User: The target is a DUF982 domain-containing protein from Hyphomicrobiales: MSEKTFATPIHLKLSSKRQTVVRTVWEAHELLRQWPGRRGREYRAALQRCLDALDGLTSVNRASRCFAAAARESGLLLA
The starting binder is a nanobody, numbered sequentially along its chain: QVQLVESGGGLVQAGGSLRLSCAASGFTFPIVGDYWYRQAPGKEREWVAAIRVGNGATRYADSVKGRFTISRDNAKNTVYLQMNSLKPEDTAVYYCNVEVKVADDYYDFYWGQGTQVTVSA

Here is the predicted structure of the unmutated complex.
Amino acid sequence: MSEKTFATPIHLKLSSKRQTVVRTVWEAHELLRQWPGRRGREYRAALQRCLDALDGLTSVNRASRCFAAAARESGLLLA
Amino acid sequence: QVQLVESGGGLVQAGGSLRLSCAASGFTFPIVGDYWYRQAPGKEREWVAAIRVGNGATRYADSVKGRFTISRDNAKNTVYLQMNSLKPEDTAVYYCNVEVKVADDYYDFYWGQGTQVTVSA
């Protein structure tokens, strides 16, 4: 509950020299607050789903899928 | 007009305690989350603690777990950071940040001006 851990960690390339692994909804939400990518439809959906998951209103898995989609939208997703 | 006013910073010896406050006023949209960040000289701003308004869930950075406690007084629309067992590496400007829900798919974030915390050896 407090950890909100993703079933599969999501790997991101934040810049040419920075990579990170996102393991929890809390970490995903923190990145979304300082998002380096485009803040389009997938970003807005991910922010909403991650916040809902932190509030216990949706599943961690749904938040994970939406976060990966936001990362893909901005070209930040590794592999 | 939206305002966030941090207070409670100061100079304290290592091992000491401080309690930061952040009073929010002028918001017309619901505050849904409160956050504390800090920025030491020459470093990037880093997240410290978070509290969700709806269910009271909290989370802390590993570096402060067990020493810091975030809390919220809903009646006063004020968030607090109780900082115990302070270390010199906690020295930074501390910023409060509030998250508001403007619409179902639109959130906004507001930053306070910051309050200095200095921990001497």
How does it sit on the target?

Advisor: It covers a mostly helical surface. In CDR2, A50, R52 and R59 lie against target W26, and R52 forms a salt bridge with target D55. In CDR3, Y107 rests on target L47, Q48 and L51. Binder Y35, Y37, N97 and F109 gather around target R33. All structures and binding effects here are computed, and would need experiments to confirm them.

User: D105 in CDR3 forms a salt bridge with target R44. Does D105E make the association less stable?

Advisor: No, the predicted association becomes far more stable, and this mutant becomes the reference, the design that further mutations build on and are compared with. E105 lies against target R44, A45 and Q48, and takes over from binder D104 in making a backbone hydrogen bond to Q48. Binder E99 gains a salt bridge to target R33, and binder Y106 meets target R44. The longer side chain probably fits better along the helix.

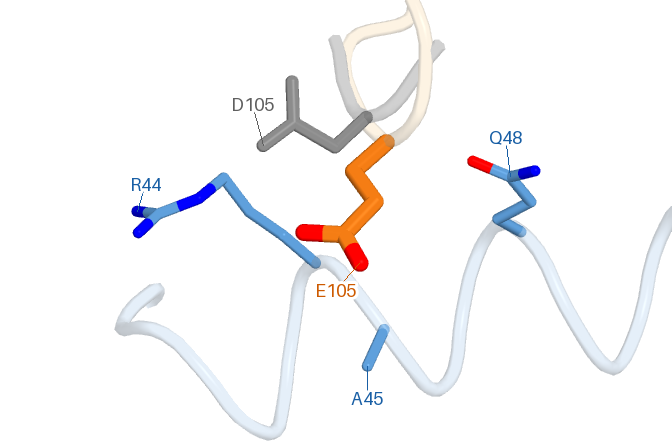
D105E is shown with the old side chain in gray, the new one in orange, and target R44, A45 and Q48 in blue. Throughout, dashed lines are the polar contacts of just the one model drawn; a bond that most other predictions lack is treated as absent in the text.

User: Besides that bridge, E99 in CDR3 hydrogen-bonds to target H29 and touches L51. How does predicted affinity change with E99L?

Advisor: Predicted affinity falls. Leucine still touches target L51 but cannot make the polar bonds, which likely costs more than new contacts elsewhere repay. Some CDR2 contacts also disappear.

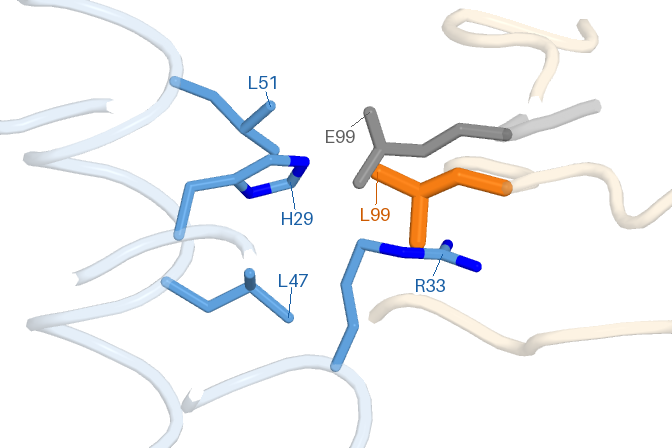
E99L is shown with target H29, R33, L47 and L51.

User: R52 in CDR2 pairs with target D55 and leans on W26 and L54. Is R52E harmful or helpful?

Advisor: Very harmful, according to the predictions. No reliable bound arrangement emerges, plausibly because the salt bridge gives way to repulsion from target D55.

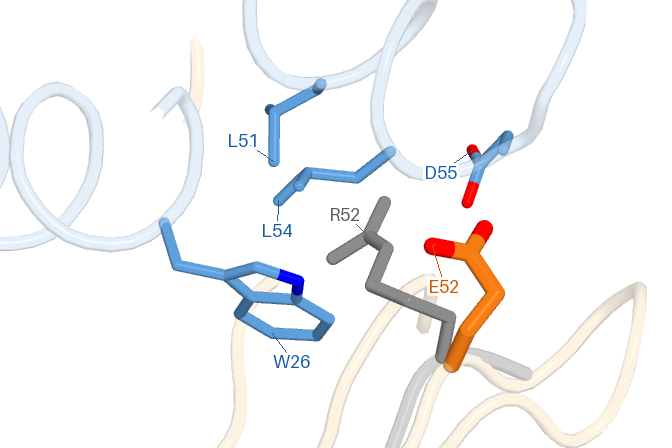
R52E is laid onto the reference pose beside target W26, L51, L54 and D55.

User: D104 in CDR3 only grazes target Q48. What would you expect from D104P in a binding test?

Advisor: Expect weaker binding, likely. Proline makes no lasting contact, and binder E105 loses touch with target A45. The rigid ring may disturb the loop's shape.

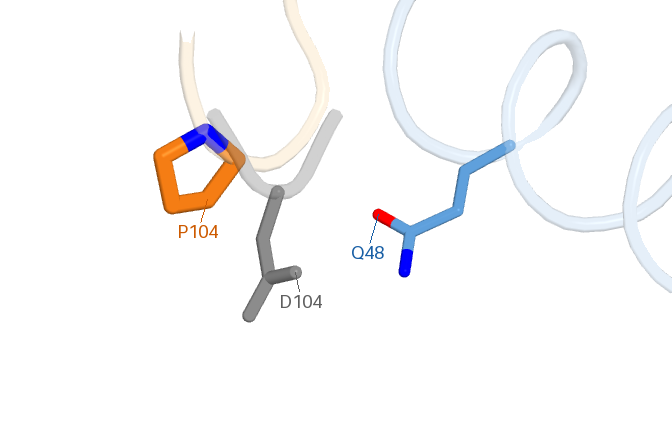
D104P is shown with target Q48.

User: A50 in CDR2 sits against target W26. Does A50K make a better binder?

Advisor: No, a far worse one is predicted. Lysine keeps that contact and adds a salt bridge to target E30, but binder E99 loses its bridge and binder N55 no longer rests on target D55. The long side chain may crowd a spot better suited to a small one.

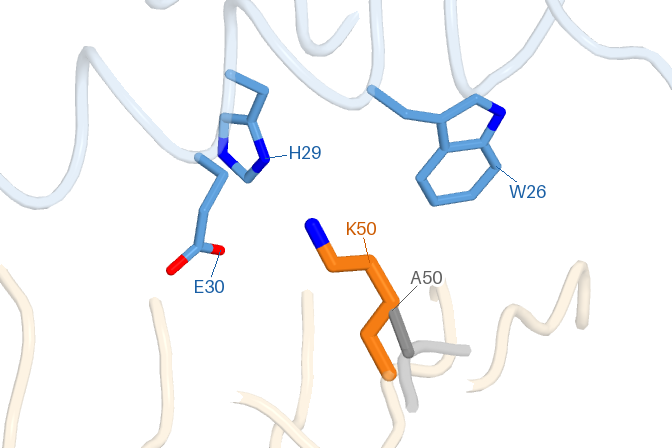
A50K is shown with target W26, H29 and E30.

User: Y107 in CDR3 covers target L47, Q48 and L51. Does Y107T render the binder less effective?

Advisor: Yes, much less effective in the predictions, with no dependable placement on the target. Threonine is probably too short to cover the leucines as the aromatic ring does.

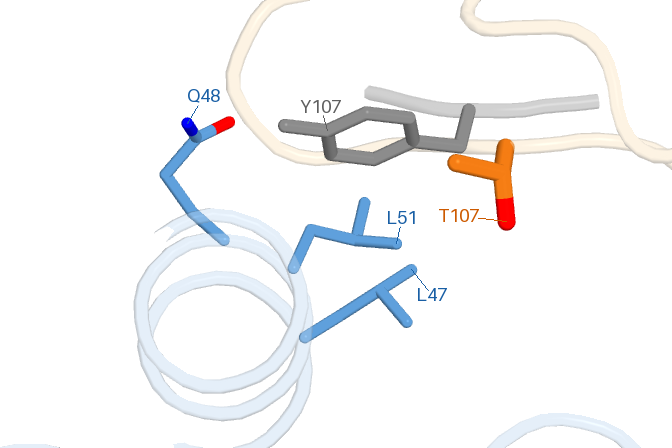
Y107T is shown with target L47, Q48 and L51.

User: A57 in CDR2 just brushes target W26 and L54. Does A57K destabilize the association?

Advisor: Yes, the modelled association becomes far less stable. Lysine finds no consistent partner. Binder Y35 and W47 gain contacts, but R52 comes away from target W26 and L54, suggesting that added bulk or charge unsettles CDR2.

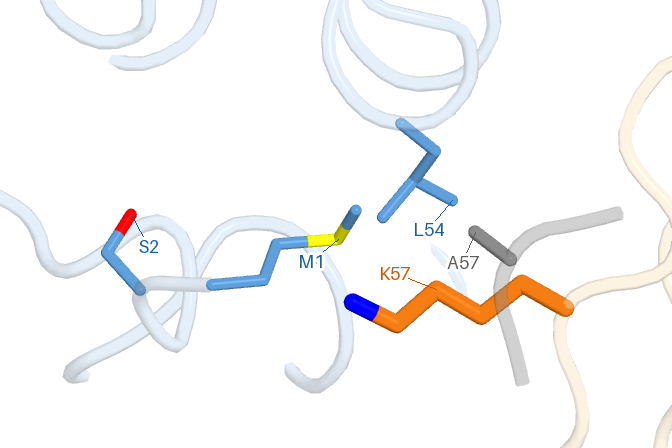
A57K is shown with target M1, S2 and L54.

User: Back to binder Y107, on target L47, Q48 and L51. Describe the change in predicted affinity from Y107W.

Advisor: Predicted affinity falls sharply. Tryptophan touches the same residues, but binder E99, E105 and Y106 all lose contacts. The larger ring seems to displace its neighbours, so this site appears sensitive to size in both directions.

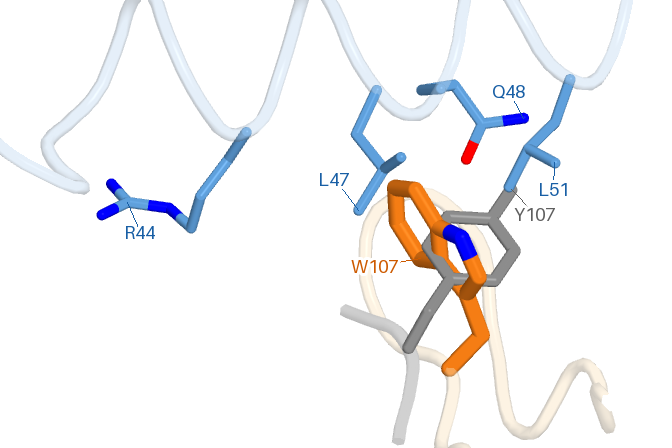
Y107W is shown with target R44, L47, Q48 and L51.

User: T58 in CDR2 hardly reaches target W26. Does T58Q hurt or help?

Advisor: Neither, apparently: predicted binding is about the same, and the reference keeps threonine. Glutamine makes no persistent contact, consistent with a peripheral position.

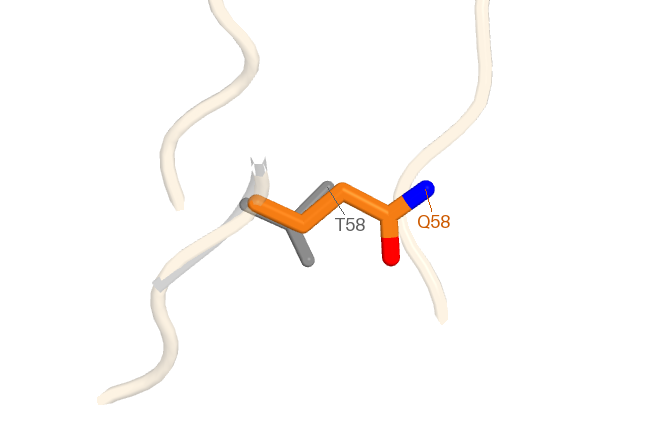
T58Q is shown with no target residue near enough to draw.

User: R59 in CDR2 forms a salt bridge with target E3 and lies on W26. What would you expect if R59M were tested?

Advisor: Expect roughly unchanged binding, so R59 stays. Methionine loses the bridge but still lies on target W26, which suggests that this charge pair adds little.

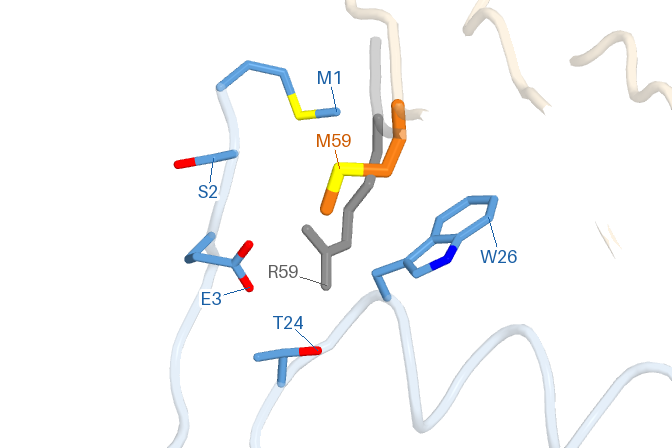
R59M is shown with target M1, S2, E3, T24 and W26.

User: N55 in CDR2 hydrogen-bonds to the backbone of target L54 and D55, and rests against the latter. Does N55Y improve the binder?

Advisor: No, it is predicted to be worse. Tyrosine still touches target D55, but the hydrogen bonds vanish. A compact amide probably suits that backbone better.

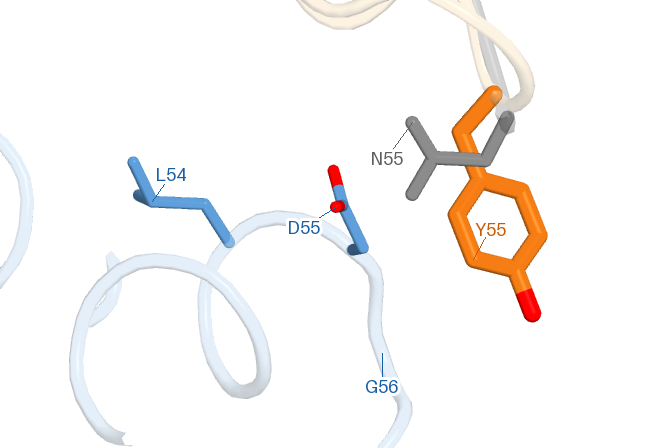
N55Y is shown with target L54, D55 and G56.

User: Y106 in CDR3 lies against target R44 and hydrogen-bonds to it. Does Y106D make binding less effective?

Advisor: Yes, less effective, as computed. Despite its complementary charge, aspartate keeps no hold on the target. It may lack the reach and broad face that tyrosine offers arginine.

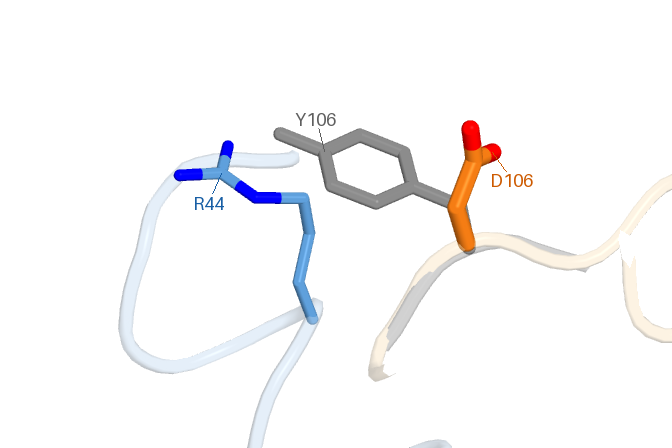
Y106D is shown with target R44.

User: Binder R52, again, contacts target W26, L54 and D55. Does R52A make the association less stable?

Advisor: Yes, far less stable by prediction, with no trustworthy pose. Alanine brings no negative charge, so repulsion is unlikely to be the whole story for R52E. Arginine's own contacts appear to matter.

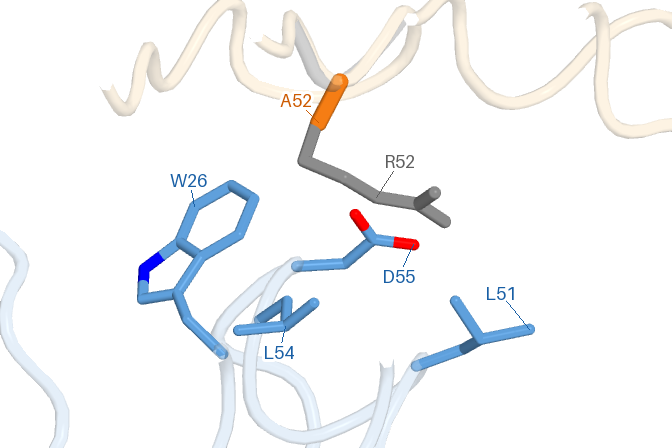
R52A is laid onto the reference pose beside target W26, L51, L54 and D55.

User: G54 in CDR2 has no regular contact with the target. What does G54L do to predicted affinity?

Advisor: Predicted affinity rises, and this mutant, which also carries D105E, becomes the reference. The new leucine settles against target D55 and L57, probably burying surface that glycine leaves exposed.

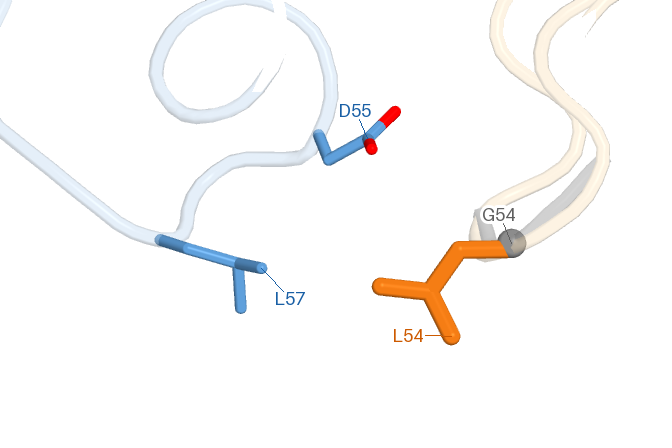
G54L is shown with target D55 and L57.

User: Binder E105 lies along target R44, A45 and Q48, with a backbone hydrogen bond to Q48. Is E105Y harmful or helpful?

Advisor: Apparently neither in the predictions, so E105 stays. Tyrosine preserves those contacts and adds a hydrogen bond to target R49, while binder Y106 stops resting on target R44. Reach seems to count for more than charge here.

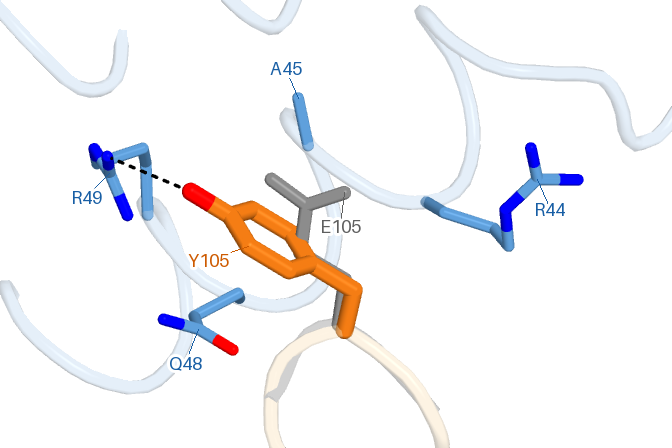
E105Y is shown with target R44, A45, Q48 and R49.

User: F109 in CDR3 leans on target R33. What would you expect from testing F109Y?

Advisor: Expect stronger binding, probably, and this mutant becomes the reference. Tyrosine also leans on target R33, while binder Y35 and E99 lose their contacts with that arginine. The contacts do not explain the gain.

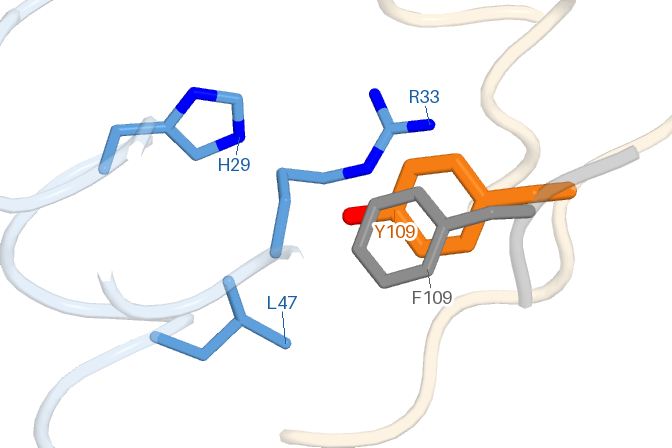
F109Y is shown with target H29, R33 and L47.

User: Which design is best overall?

Advisor: The one combining D105E, G54L and F109Y, predicted to bind far better than the start: QVQLVESGGGLVQAGGSLRLSCAASGFTFPIVGDYWYRQAPGKEREWVAAIRVLNGATRYADSVKGRFTISRDNAKNTVYLQMNSLKPEDTAVYYCNVEVKVADEYYDYYWGQGTQVTVSA

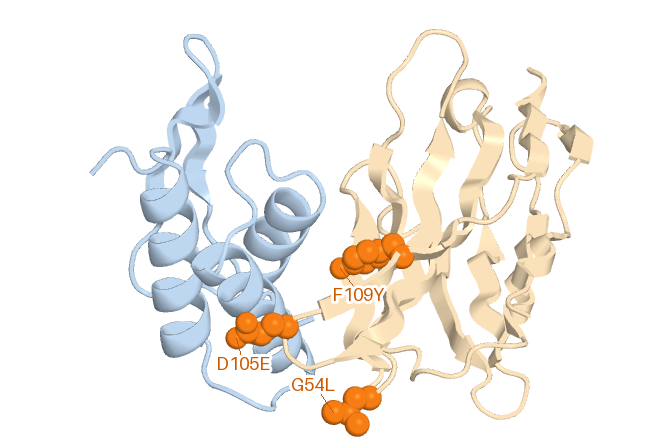
The final complex is shown with the target in pale blue, the binder in pale orange, and the side chains from G54L, D105E and F109Y as orange spheres.

User: What does this target want from a binder?

Advisor: In CDR2, the predictions favor arginine at 52 against target W26, L54 and D55, asparagine at 55 to bond with the target backbone, and leucine at 54 to reach target L57. In CDR3, they favor tyrosine at 107 over target L47 and L51, glutamate at 99 by target H29, and tyrosines at 106 and 109 against target R44 and R33. Binder position 105 does well with the reach of glutamate or tyrosine, while 58 and 59 tolerate the mutations tried.

They disfavor replacing binder R52, shrinking or enlarging Y107, putting lysine at 50 or 57, and stiffening 104 with proline. They also count against giving up the polar bonds at 55 and 99, or trading the ring at 106 for aspartate.